# Editing a nanobody against an archaeal VapC9 protein

The target was a VapC9 PIN-like domain-containing protein from Archaea.

Target sequence: MTLILPDTNILLWPFNGGPDIVEELSQLLPQSQIEIADCVLRELKLLTIPEAKAALSLFKTFPIHNLGEGSADDLLFNAANNGAVIVTNDAELIKRLKDAKFPVARPRGRYKLELIGWVGVQK

Starting nanobody, numbered sequentially along its chain: EVQLVESGGGVVQPGGSLRLSCAASGFTVGDYGMYWYRQAAGIERELIASIFRGDFAAYVKSVKGRFTISRDNSENTMYLQMNSLRAEDTGLYYCAKRSGPYGDGKFDYHDYKVYWGQGTLVTVSS

In silico complex, binder last:
Amino acid sequence: MTLILPDTNILLWPFNGGPDIVEELSQLLPQSQIEIADCVLRELKLLTIPEAKAALSLFKTFPIHNLGEGSADDLLFNAANNGAVIVTNDAELIKRLKDAKFPVARPRGRYKLELIGWVGVQK
Amino acid sequence: EVQLVESGGGVVQPGGSLRLSCAASGFTVGDYGMYWYRQAAGIERELIASIFRGDFAAYVKSVKGRFTISRDNSENTMYLQMNSLRAEDTGLYYCAKRSGPYGDGKFDYHDYKVYWGQGTLVTVSS
């Protein structure tokens, strides 16, 4: 069972015209579980826009993954070092993950996710 | 050009029903999240219902179970079915669509605008 940790913007994406990321991730990584990093939850709570409220409501029932204090990018990178698949479109974080040979899922166009990297790649 | 036109407001007795429509142009309602807001006198506009891609709907507690948001892609129209209306539901009802960069998962709320309709007045009076 592969752990998937989306960043804040990925959780907002379905509410900004993007896809159902739960469905897209289940198709991309069939033996996986989405959890919400505590740092990502904190970022969502600070946003005052309707999409953040909707994301909080939808994802509040998902398991919380405790990463502790620090920058979200560093915490998510460390989680990838421990085997998590990160979902992000932050180019700097994607580069860090790829350089370390960690898999990462990222948006492809308006409605799709693609998996980049070694582990979990399906041919 | 994005345009949103609400209709269906009116005067109704408590316990009654109304169906609001939001006709959209300049985009396809089925491809994006869309929202209903309402504004009572002396209060800021409040989000009351959202419909997202895949027809996921979300409601605030005060309307959940009484209001239903829906859309019809063939008519490019969003609806709000309002049942069991109460006096506190009186207000100006707006449909809304946000602008901004979609597609690749980037999100920056500083670049976003909200496109509003003109509003349609709902009066619930005993």

Every structure and every effect on binding described here came from computational prediction, and none was measured.

## 1. R53Y+D104S+K106P

Combining R53Y in CDR2 with D104S+K106P in CDR3 was predicted to improve binding greatly over the starting nanobody. Lys106 had only grazed the target's Asn89, whereas Pro106 nestled against its Trp13, Asn89 and Pro107. Tyr53 lay against target Gly17, while Arg53 had rested on target Tyr111. Ser104 gave up Asp104's backbone hydrogen bond to Asn89 and made little contact.

The nanobody also shifted. Its Phe56 met target Phe15, and its Gly103 and Gly105 gained backbone hydrogen bonds to target Arg110 and Trp13, respectively, although its Arg98 lost packing against target Glu51. Proline may have stiffened the loop while offering a nonpolar ring to tryptophan, but no edit could be credited alone. This mutant became the baseline.

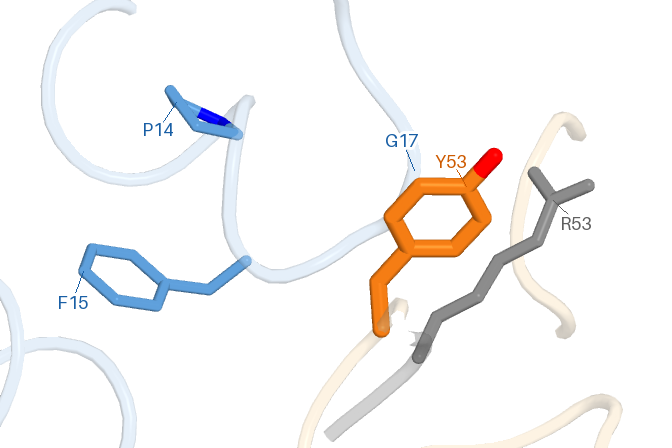
R53Y is shown near target Pro14, Phe15 and Gly17, with the old binder laid onto the new pose, the old side chain gray, the new one orange and target residues blue. These views use one predicted model apiece and draw its polar contacts as dashes; the text goes by what most predictions agree on, which may be fewer bonds.

## 2. P101S

The CDR3 edit P101S left predicted binding essentially unchanged. Proline and serine both just brushed target Asn16, so there was apparently little contact to lose. The baseline kept Pro101.

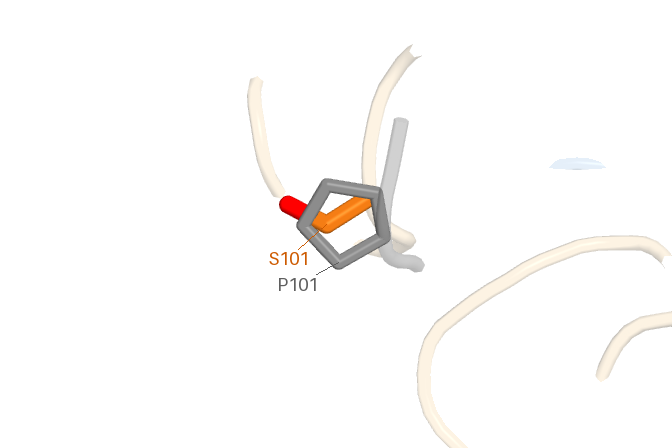
P101S is shown with no target residue close enough to draw.

## 3. Y102N

Y102N, also in CDR3, was predicted to impair binding severely. Tyr102 had leaned against target Asn16, and the mutant could not be placed reliably on the target. The small, polar asparagine probably could not replace the broad face of an aromatic ring. The edit was dropped.

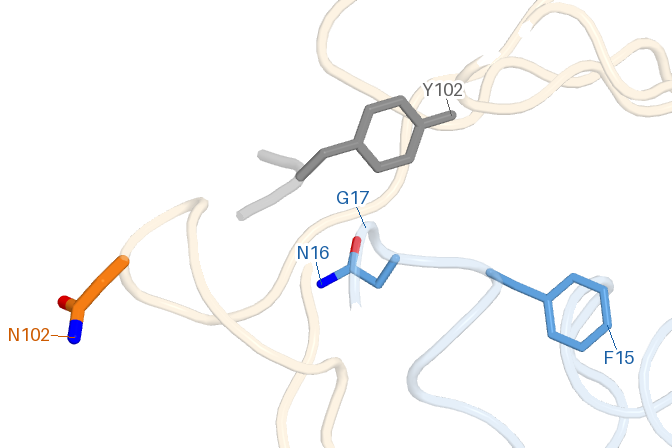
Y102N is laid onto the baseline pose beside target Phe15, Asn16 and Gly17.

## 4. Y102F

With Y102F at the same position, binding was predicted to improve. Phe102 preserved the packing against target Asn16, and the binder's Tyr53 gained a hydrogen bond between its backbone and that of target Phe15. Together with the asparagine result, this suggested that the ring was the useful part of tyrosine and its hydroxyl was dispensable. Y102F joined the baseline.

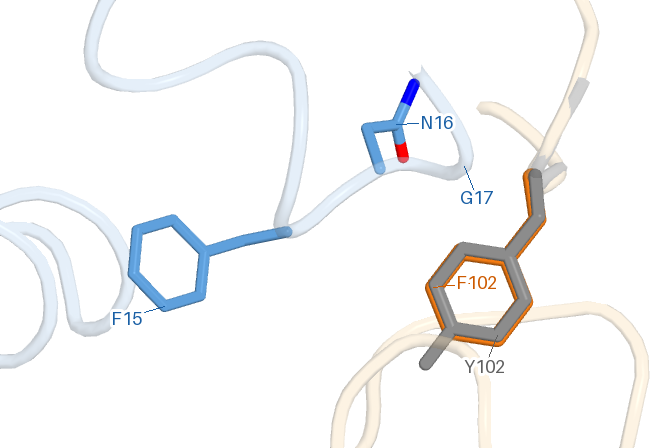
Y102F is shown beside target Phe15, Asn16 and Gly17.

## 5. S50V

The CDR2 edit S50V sharply impaired predicted binding. Ser50 had made only glancing contact with target Pro50, yet valine left no dependable model of the complex. A branched side chain may have crowded its surroundings, but the contacts did not explain so large a loss. Ser50 stayed.

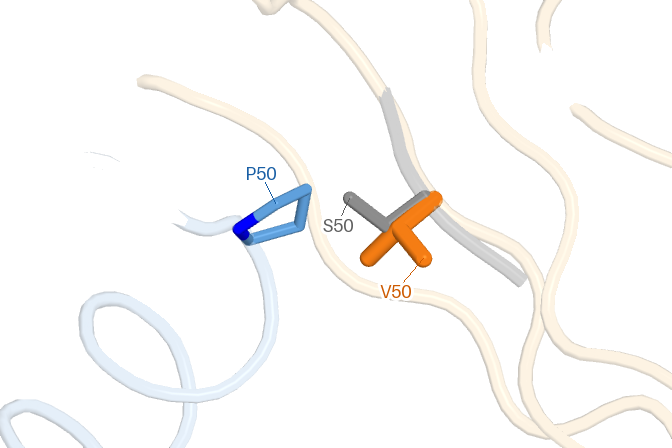
S50V is superimposed on the baseline pose near target Pro50.

## 6. G103I+F107M+D108Y

Changing CDR3 with G103I+F107M+D108Y was predicted to impair binding greatly. Ile103 kept the main-chain hydrogen bond with target Asn16 but lost glycine's bond to target Arg110. Met107 still reached the target's Leu12, Asn16, Ile49 and Glu51, but not Trp13, which Phe107 had also touched. Asp108 had skimmed target Asn9, and Tyr108 found no consistent partner.

Elsewhere, the binder's Tyr53 lost its bond to target Phe15, and its Tyr109 lost both packing and a backbone hydrogen bond with target Asn9. The loop may have been seated less well, though the responsible edit could not be singled out. None was kept.

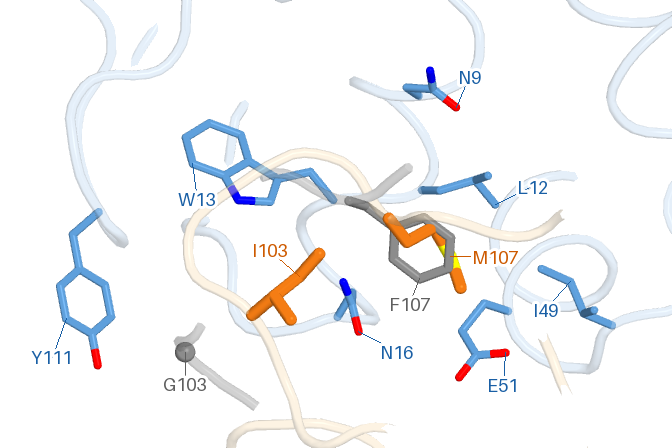
F107M and G103I are shown among target Asn9, Leu12, Trp13, Asn16, Ile49, Glu51 and Tyr111.

## 7. G30S+Y53R+P106K

For G30S+Y53R+P106K, with one edit in each CDR, the prediction was strongly impaired binding. No trustworthy pose emerged. Gly30 had lacked any lasting target contact, while the other two edits restored starting residues, replacing the tyrosine beside target Gly17 and the proline beside target Trp13. Long, charged side chains plausibly suited these sites less well than rings did, although their effects were not separated. The baseline stood.

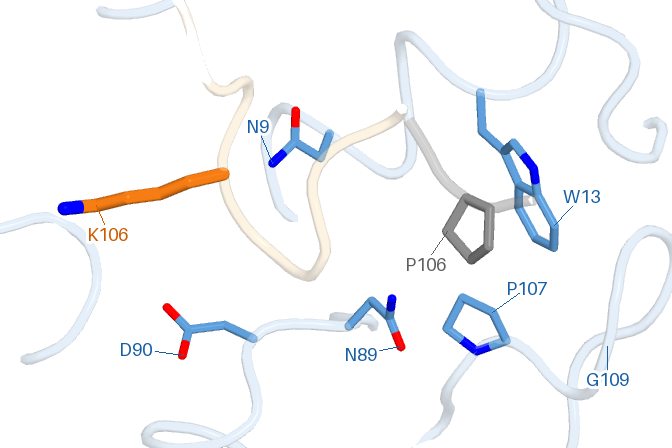
P106K is laid onto the baseline pose near target residues including Trp13, Asn89 and Pro107.

## 8. P106L

On its own, P106L in CDR3 was predicted to impair binding severely. Pro106 had fitted against target Trp13, Asn89 and Pro107, but the leucine mutant had no convincing placement. Because leucine is also nonpolar, hydrophobicity alone seemed insufficient. Proline's compact shape or its restraint on the backbone probably mattered, and it was retained.

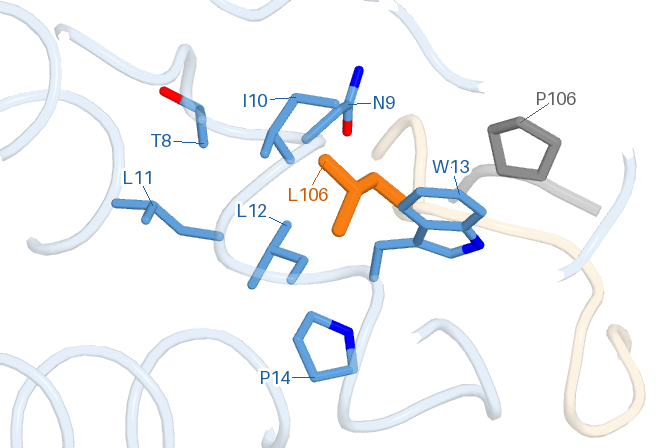
P106L is superimposed on the baseline pose beside the target stretch from Thr8 to Pro14.

## 9. G103Q

Predicted binding was impaired by the CDR3 edit G103Q. Like isoleucine earlier, Gln103 held the backbone bond with target Asn16 and lost the one to target Arg110. The binder's Ser104 gained packing against Arg110, but its Phe107 parted from target Trp13, and its Tyr53 and Tyr109 lost their bonds to target Phe15 and Asn9.

Glycine can adopt backbone angles that are awkward for other residues, so adding a side chain may have distorted the loop. Gly103 remained in the baseline.

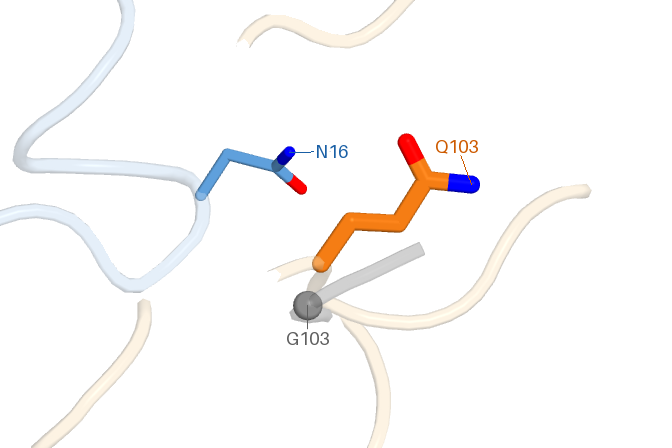
G103Q is shown near target Asn16, with the old binder laid onto the new pose.

## 10. Y112F

Y112F, late in CDR3, was predicted to improve binding. Tyr112 had rested against target Ile49, Pro50 and Glu51 and formed a hydrogen bond to the glutamate. Phe112 kept only the contacts with the nonpolar Ile49 and Pro50.

A hydrogen bond need not be a net gain, since both partners must shed water to form it. Glu51 still had the binder's Tyr35 and Arg98 as polar partners, so the hydroxyl may have cost more than it returned. Y112F was carried into the baseline.

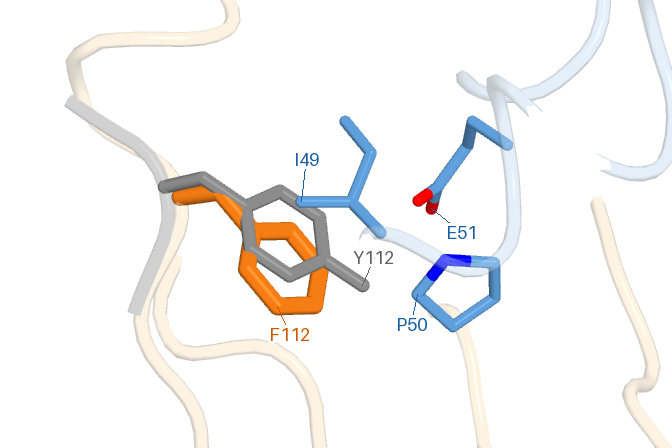
Y112F is shown beside target Ile49, Pro50 and Glu51.

## 11. G105K

Introducing G105K into CDR3 greatly impaired predicted binding. Gly105 had made a backbone hydrogen bond to target Trp13, and with lysine the complex could not be modelled with confidence. Such a close approach probably left little room for a long, charged side chain, or required glycine's flexibility. The edit was discarded.

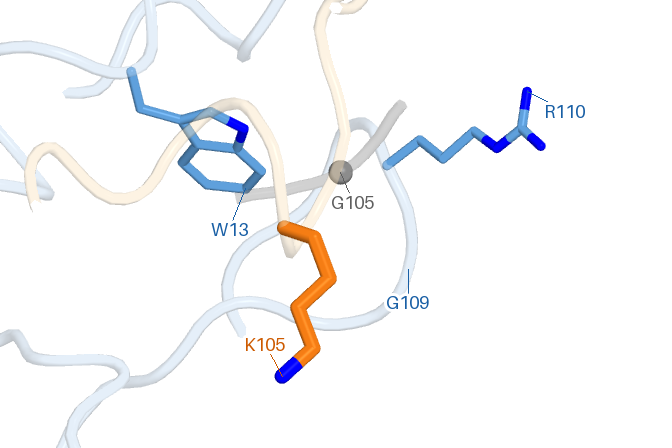
G105K is laid onto the baseline pose near target Trp13, Gly109 and Arg110.

## 12. P101L

P101L in CDR3 was predicted to make no appreciable difference to binding. Leucine, like proline and serine, merely grazed target Asn16. Tolerance of three such different side chains suggested that this position contributed little to the interface. The baseline was unchanged.

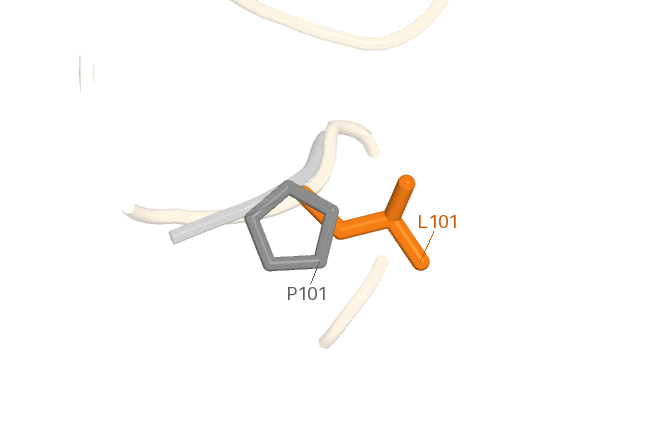
P101L is shown without target residues, none being near enough to draw.

## 13. P101A+F107E+Y109N

Binding was predicted to be heavily impaired by the CDR3 combination P101A+F107E+Y109N. The mutant had no reliable pose. In the baseline, Phe107 had covered target Leu12, Trp13, Asn16, Ile49 and Glu51, while Tyr109 had lain against target Thr8, Asn9, Leu12 and Leu47.

Glutamate and asparagine seemed poor matches for the nonpolar residues in this patch, and Glu107 might also have repelled target Glu51. Given the tolerance at position 101, the lost rings were the likelier cause, though neither was isolated. All three edits were dropped.

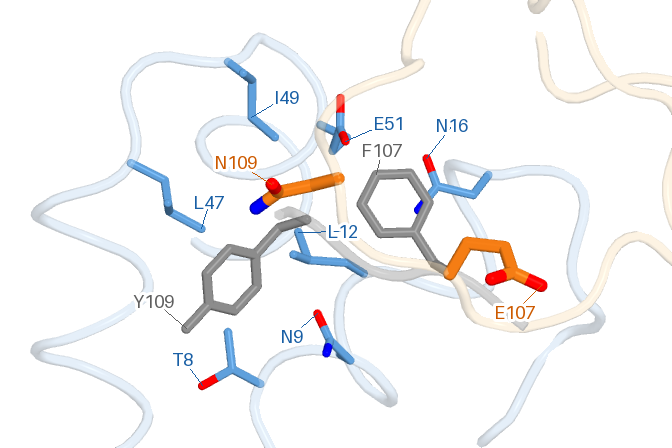
Y109N and F107E are shown among target Thr8, Asn9, Leu12, Asn16, Leu47, Ile49 and Glu51.

## 14. R98L

At the base of CDR3, R98L was predicted to impair binding drastically. Arg98 had formed a salt bridge with target Glu51, and the mutant found no dependable position on the target. Leucine is shorter and uncharged, so it probably left the glutamate without a compensating charge. Arg98 was kept.

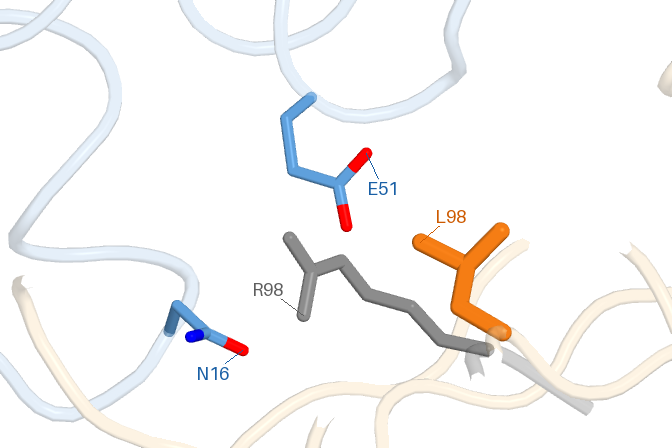
R98L is superimposed on the baseline pose near target Asn16 and Glu51.

## 15. P106G

P106G in CDR3 strongly impaired predicted binding. Proline's packing against target Trp13, Asn89 and Pro107 gave way to faint contact with Trp13 and Asn16, and the binder's neighbouring Gly105 lost its backbone bond to Trp13. Glycine removed both contact surface and rigidity. Since the larger leucine had also fared badly, the site appeared to favor proline's particular geometry. The baseline kept Pro106.

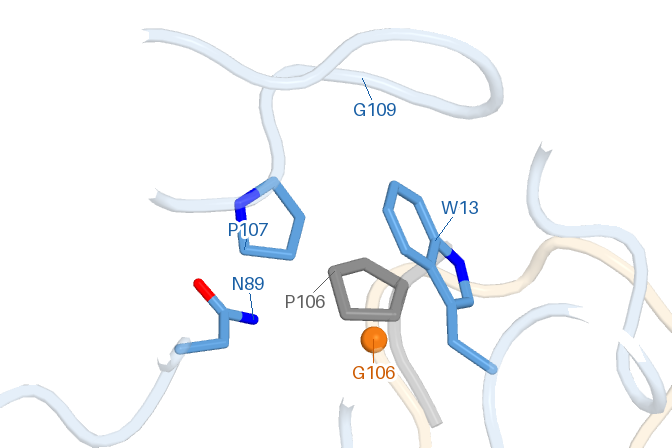
P106G is shown near target Trp13, Asn89, Pro107 and Gly109.

## The final design and what the target favors

The best design was mutant 10, carrying R53Y+Y102F+D104S+K106P+Y112F. It was predicted to bind far better than the starting nanobody, and its interface was modelled with confidence.

Final sequence: EVQLVESGGGVVQPGGSLRLSCAASGFTVGDYGMYWYRQAAGIERELIASIFYGDFAAYVKSVKGRFTISRDNSENTMYLQMNSLRAEDTGLYYCAKRSGPFGSGPFDYHDFKVYWGQGTLVTVSS

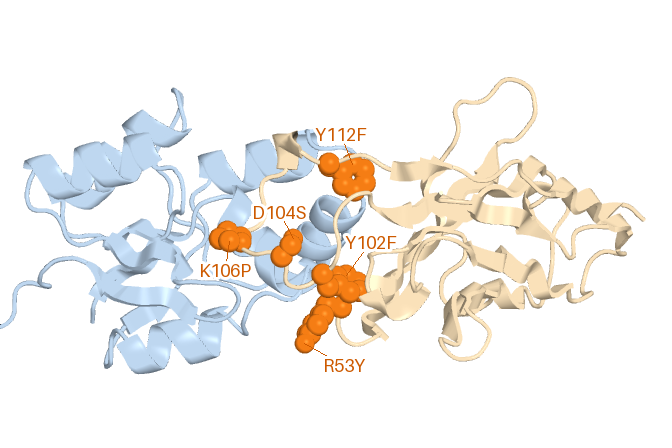
The final complex is shown with the target pale blue, the binder pale orange and the side chains that differ from the start as orange spheres.

The predictions favored a CDR3 that presented aromatic rings: Phe102 against target Asn16, Phe107 and Tyr109 around target Leu12, and Phe112 against target Ile49 and Pro50. Phenylalanine was preferred to tyrosine at 102 and 112. They also favored glycine at binder positions 103 and 105, where the backbone bonded to the target, proline at 106 against target Trp13, and a positively charged Arg98 opposite target Glu51.

Outside CDR3, the binder's Tyr53 lay beside target Phe15 and Gly17, though it was never tested alone. Its Tyr35, Leu47, Phe52 and Phe56, all unedited, completed the interface around target Phe15 and Pro50.

Binder position 101 tolerated change without benefit. Otherwise, the predictions favored avoiding valine at 50, side chains at the two interface glycines, replacements for Pro106, loss of the salt bridge, and small polar or charged residues in place of the aromatic rings.